Substitutions in a minibinder designed against an LprI family protein

The target, a lysozyme inhibitor LprI family protein from Sphingomonadaceae, or possibly one domain of it: MSRRAHVMLVVLVGTFVEPAMGGGVMSPYATERQLRQCLARPANASTAAQVECQAAAGKAYDRRMNLAYAALLRRLSGPAAEKLRVAQRAWLRFRNANSEAGRALFATRQGTIYSPIFAAGQIATVRDRAIVLETQLRILAVDD

The starting binder, 63 residues long: PSPEDPDEIIRILIKLAKDEEITPEEAREAIKITEDFLKNMKLSEKQTKAFEDLKSMLEEKLQ

The site is a largely helical surface of the target, where Lys59, Arg63, Arg74 and Arg85 supply positive charge around Leu67, Tyr69, Ala70 and Leu73. The binder meets it mainly with its first two helices and the loop between them. All structures and outcomes here are computed, so statements about binding are predictions without measured affinities behind them. Each trial alters the best design so far, called the parent.

Trial 1 puts glutamine in place of both Glu8 and Glu21 and methionine in place of Leu13, and comes out behind in the prediction. Gln8, in the first helix, still hydrogen-bonds to target Tyr69 but gives up the salt bridge to Arg85. Gln21, in the loop, keeps a backbone hydrogen bond to target Arg63 but loses the salt bridges to Lys59 and Arg63. Met13, like leucine, only grazes the target, so lost charge is the likelier cause.

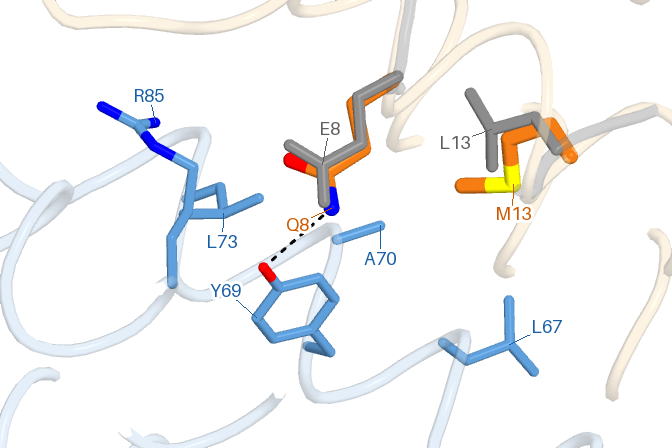
Gln8 and Met13 near target Tyr69, Ala70 and Arg85, with old side chains gray, new ones orange and target residues blue. Throughout, dashed lines are the polar contacts of just the one model drawn; the description keeps to bonds found in a majority of the models.

With isoleucine in place of Glu21 and leucine in place of Glu26, trial 2 comes out far behind. The variant has no reliable placement on the target. In the parent, both glutamates pair with target Arg63, and Glu26, in the second helix, also rests against Leu67. Hydrocarbon side chains cannot replace that charge pairing.

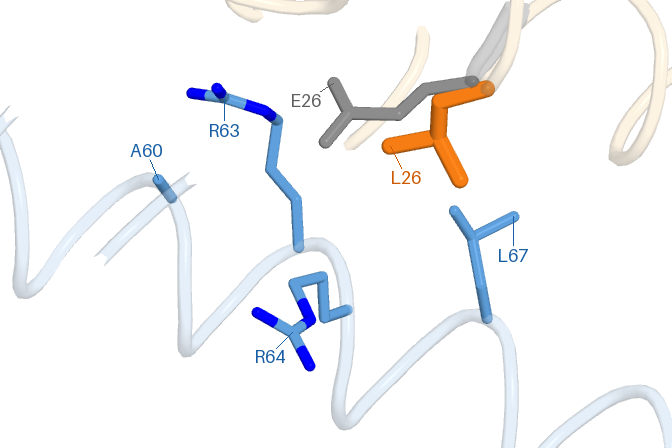
Leucine in place of Glu26 near target Arg63 and Leu67, overlaid on the parent's pose.

Trial 3 has arginine in place of Ile9, aspartate in place of Glu26 and glutamine in place of Asp36. The prediction puts it far behind, with its position unresolved. Ile9 lies against target Leu73 in the parent, and Asp36 against Arg74. Adding positive charge and removing negative charge probably suits this basic surface poorly.

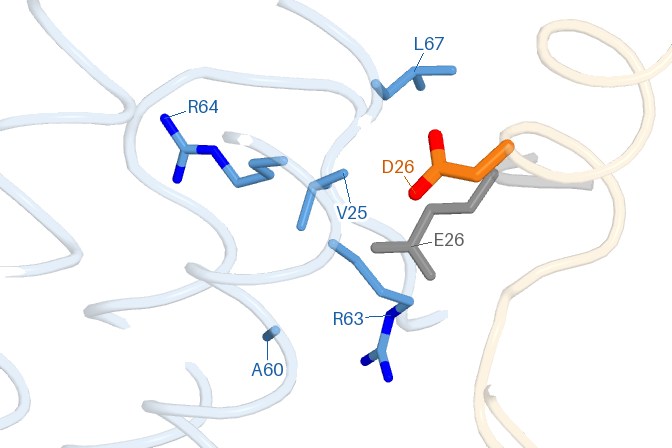
Aspartate in place of Glu26, with target Arg63 and Leu67.

Glutamine in place of Glu21, aspartate in place of Glu26 and threonine in place of Ile33 leave trial 4 far behind. No dependable complex emerges. Aspartate keeps the charge of Glu26 but has less reach, and threonine offers less nonpolar surface where Ile33 covers target Ala70 and Ala71. Either could compound the loss of charge at Glu21.

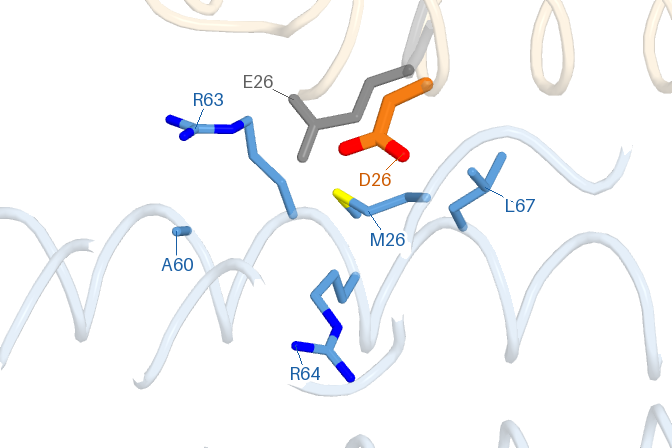
Aspartate in place of Glu26, with target Met26, Arg63 and Leu67.

In trial 5, aspartate in place of Glu8 and glutamate in place of Asp19 give a design that comes out far behind. Its placement is uncertain, although charge is conserved. In the parent, Glu8 reaches target Tyr69 and Arg85, and Asp19 in the loop pairs with Arg63. Side-chain length therefore seems to matter at one or both positions.

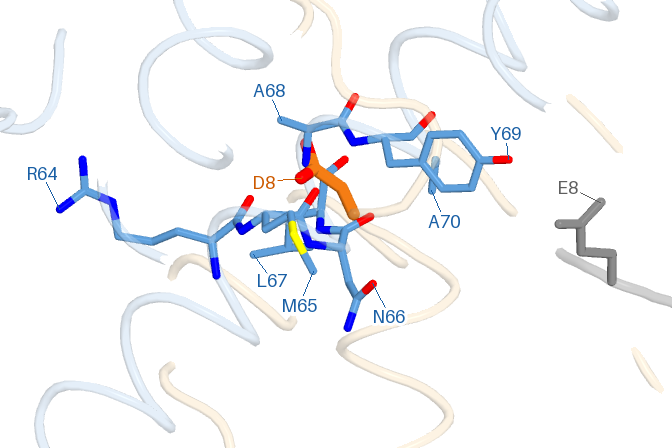
Aspartate in place of Glu8 near target Asn66 and Tyr69, overlaid on the parent's pose.

Trial 6 introduces tyrosine in place of Asp19, tryptophan in place of Ala30 and glutamine in place of Asp36, and falls far behind. The binder finds no settled position. Acids beside target Arg63 and Arg74 are gone, and a large ring may not fit where Ala30 just brushes target Leu67.

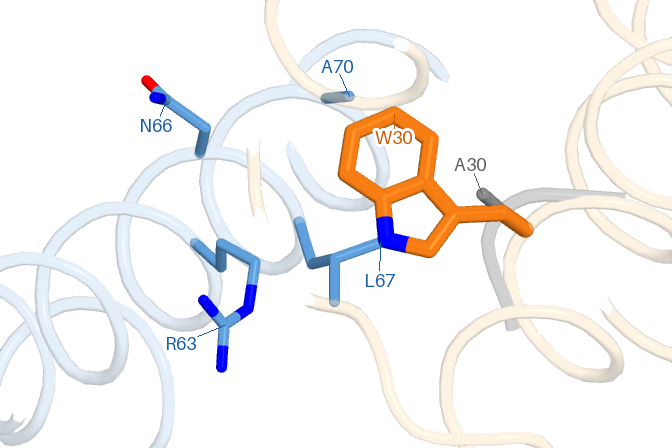
Tryptophan in place of Ala30 near target Leu67 and Ala70, overlaid on the parent's pose.

Trial 7 combines glutamate in place of Pro3, tyrosine in place of Glu8 and phenylalanine in place of Ala30. It ends far behind in the prediction, with no trustworthy pose. The parent holds target Arg85 through the Pro3 backbone and the Glu8 side chain. Tyrosine cannot form that salt bridge, and phenylalanine may crowd the space near target Leu67.

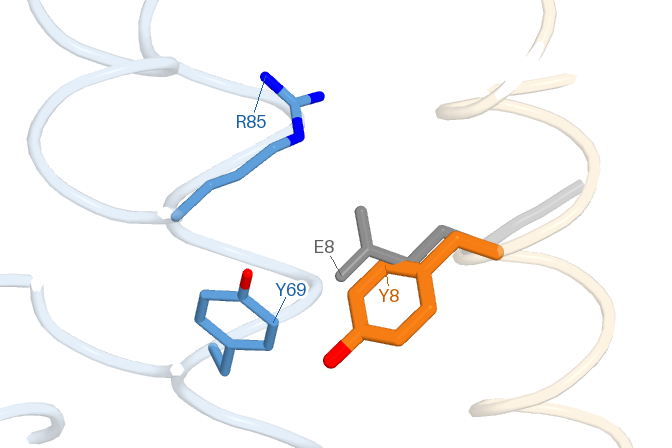
Tyrosine in place of Glu8 near target Tyr69 and Arg85, overlaid on the parent's pose.

With glycine in place of Asp19 and isoleucine in place of Glu25, trial 8 lands far behind. Its docking is unresolved. Glycine removes a partner of target Arg63 and may loosen the loop, while isoleucine alters the side chain that touches target Met26.

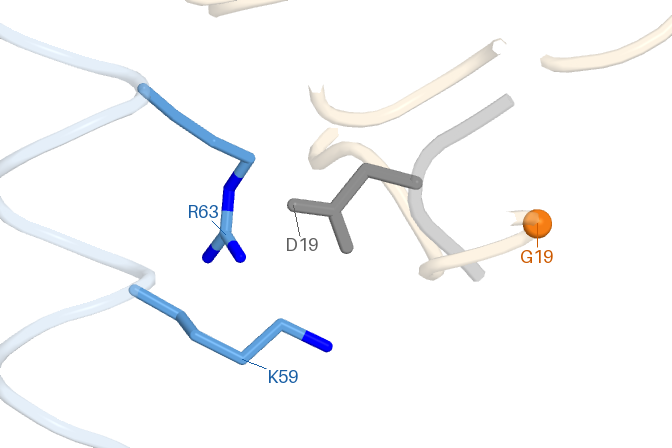
Glycine in place of Asp19 near target Lys59 and Arg63, overlaid on the parent's pose.

Asparagine in place of Glu26 and glycine in place of Ala30 put trial 9 far behind. Asn26 still touches target Leu67 but loses its hold on Arg63, salt bridge included. Gly30 remains at the fringe of target Leu67. The missing charge pair is a plausible cause, though glycine may also weaken the second helix.

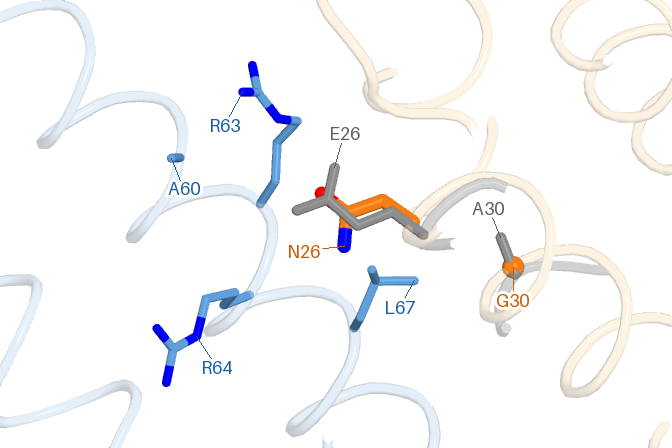
Asn26 and Gly30, with target Arg63 and Leu67.

Trial 10 carries tryptophan in place of Ser2, glutamine in place of Glu8 and asparagine in place of Lys15, and comes out far behind. It cannot be placed with confidence. Ser2 only skims target Arg85 in the parent, whereas Glu8 and Lys15 form salt bridges to target Arg85 and Asp62, respectively. The effects cannot be separated.

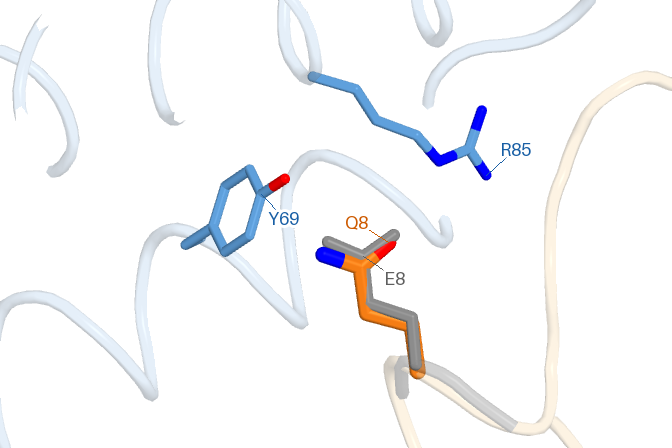
Glutamine in place of Glu8, with target Tyr69 and Arg85.

Trial 11 has isoleucine in place of Pro6, serine in place of Lys15 and isoleucine in place of Leu54. It comes out far ahead in the prediction. None of the new side chains touches the target consistently, and the salt bridge to target Asp62 disappears, so that pairing is evidently dispensable. The binder shifts: Pro1 meets target Arg74, Glu4 pairs with Arg85, and Ile9 reaches Ala70, while Leu16, Ile33 and Asp36 give up some packing. The benefit may be indirect, through the binder's shape or lower positive charge. All three substitutions pass into the new parent.

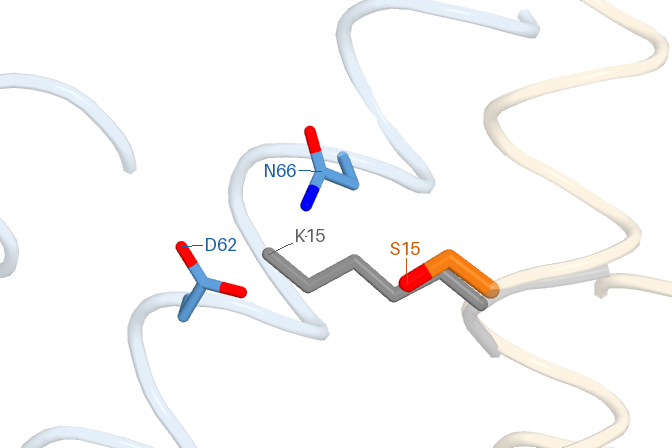
Serine in place of Lys15, with target Asp62 and Asn66.

Leucine in place of both Ile9 and Ile54 sends trial 12 far behind. Ile9 touches target Ala70, Leu73 and Arg74, whereas Leu9 retains only Ala70, and binder Pro1 and Met41 also leave Arg74. Leucine's different branching may disturb the fit. The reversal at position 54, in the third helix and without steady target contact, could also contribute.

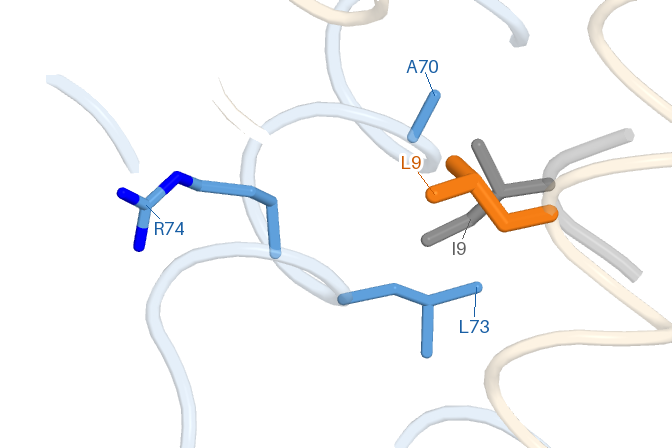
Leucine in place of Ile9, with target Ala70, Leu73 and Arg74.

Trial 13, with isoleucine in place of Pro1, aspartate in place of Glu26 and serine in place of Asp36, finishes far behind. No convincing pose results. In this parent, Pro1 rests on target Arg74 and Asp36 forms a salt bridge with it. The substitutions thus alter partners of both Arg74 and Arg63 on the target.

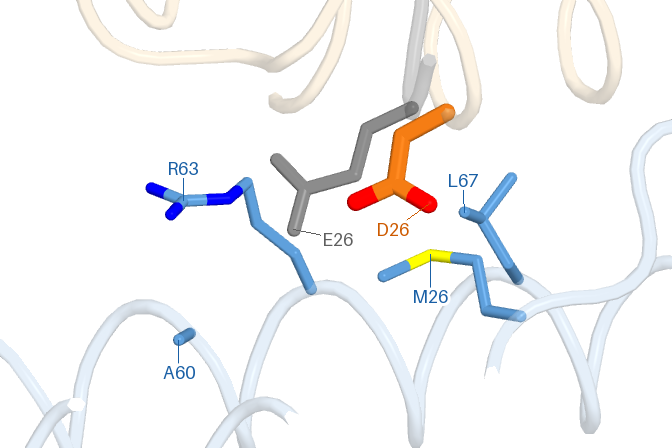
Aspartate in place of Glu26, with target Ala60, Arg63 and Leu67.

Trial 14 uses valine in place of both Ile12 and Glu25 and methionine in place of Leu16, and the prediction places it behind. Val12 keeps target Asn66 and Tyr69 but loses Ala70, and Val25 hardly reaches target Met26. Met16 adds target Asn66 to its contacts with Arg63 and Leu67, which apparently fails to offset the shorter valines.

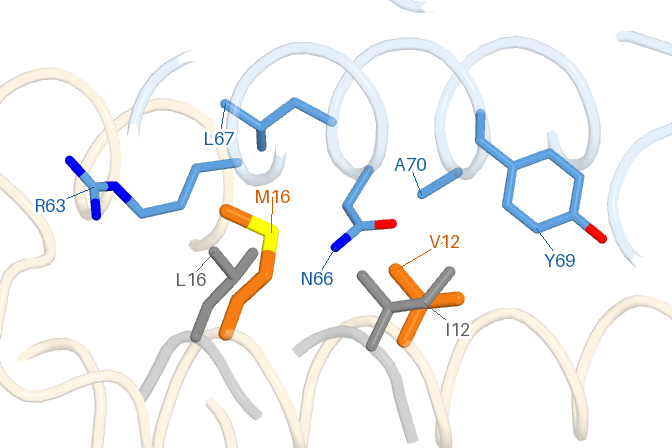
Met16 and Val12, with target Arg63, Asn66, Leu67, Tyr69 and Ala70.

With alanine in place of Ile9 and glutamate in place of Ile14, trial 15 comes out ahead. Ala9 gives up the isoleucine's packing and only brushes target Leu73, but binder Pro1 now meets Leu73, Asp5 meets Ala81, and Leu13 meets Ala70. A small side chain may let its neighbors settle closer, as leucine or arginine would not. Glu14 makes no steady target contact, though its charge may suit the basic site. Both substitutions are carried forward.

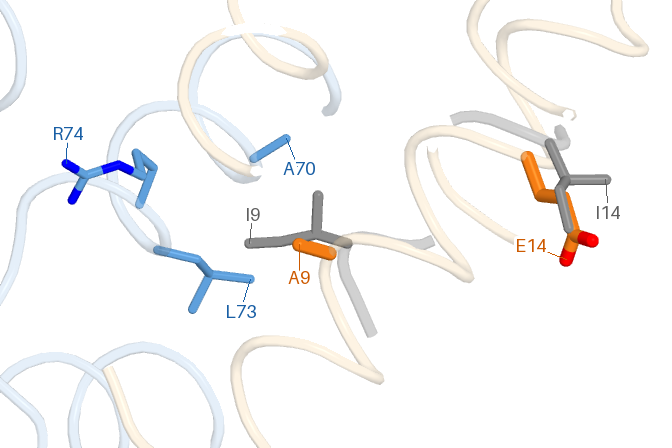
Ala9 and Glu14, with target Ala70, Leu73 and Arg74.

Alanine in place of Asp5, arginine in place of Asp19 and isoleucine in place of Glu26 leave trial 16 far behind in the prediction. Its binding position is undetermined. In the parent, Asp5 pairs with target Arg85, and Asp19 and Glu26 pair with Arg63, which the binder's new arginine would be expected to repel.

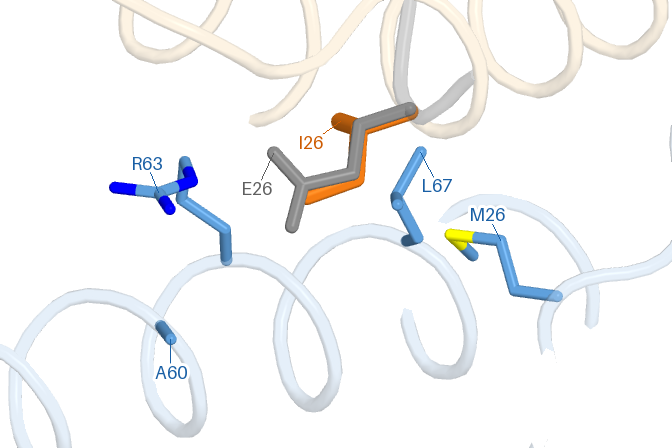
Isoleucine in place of Glu26 near target Arg63 and Leu67, overlaid on the parent's pose.

Trial 17 puts aspartate in place of both Glu21 and Phe37 and tryptophan in place of Asn40, and comes out behind. Asp21 preserves the salt bridge to target Lys59. Asp37 still lies against target Arg74, and Trp40 stays at its margin. However, binder Asp36 loses its salt bridge to that arginine, and Pro1 and Glu4 lose some packing. The phenylalanine ring may help position target Arg74 in a way that another acid cannot.

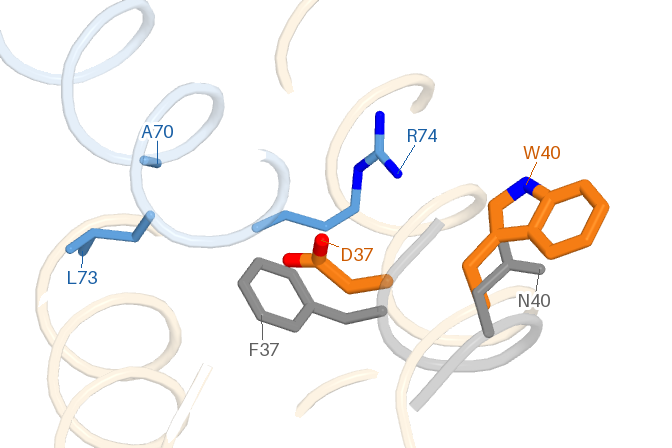
Asp37 and Trp40, with target Ala70, Leu73 and Arg74.

The best design is that of trial 15, which differs from the start by Ile6, Ala9, Glu14, Ser15 and Ile54. It comes out far ahead of the start in the prediction, with a confidently modelled interface.

The final sequence: PSPEDIDEAIRILESLAKDEEITPEEAREAIKITEDFLKNMKLSEKQTKAFEDIKSMLEEKLQ

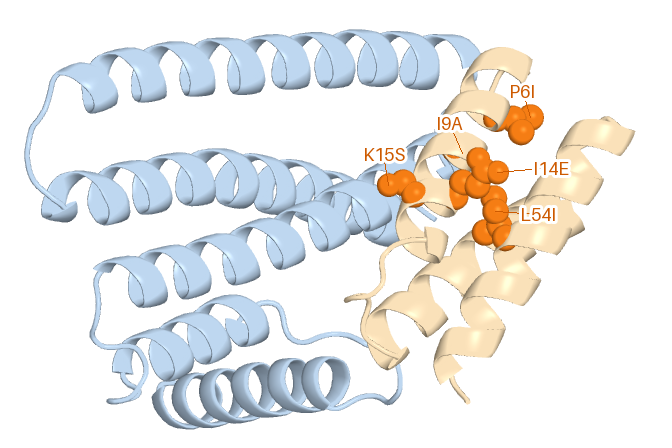
The final complex, with the target pale blue, the binder pale orange and side chains that differ from the start as orange spheres.

The predictions favor a binder that surrounds a nonpolar core with acids matched to the target's basic residues. Binder Asp19 and Glu26 pair with target Arg63, Glu21 with Lys59, Asp36 with Arg74, and Glu4 and Asp5 with Arg85. Binder Glu8 hydrogen-bonds to target Tyr69 and, in the final design, pairs with Arg89. Between these, binder Ile12, Leu13, Leu16 and Ile33 cover the target from Asn66 to Ala71, while Pro1, Phe37 and Met41 lie against target Arg74.

Because every trial combines substitutions, preferences at single positions remain inferences. The predictions favor small side chains at binder positions 9 and 15, and alanine over rings or glycine at position 30. They weigh against shortening Ile12, replacing the ring of Phe37, or adding positive charge opposite the target's arginines. Most consistently, they favor keeping both the charge and the length of binder Glu8, Asp19 and Glu26.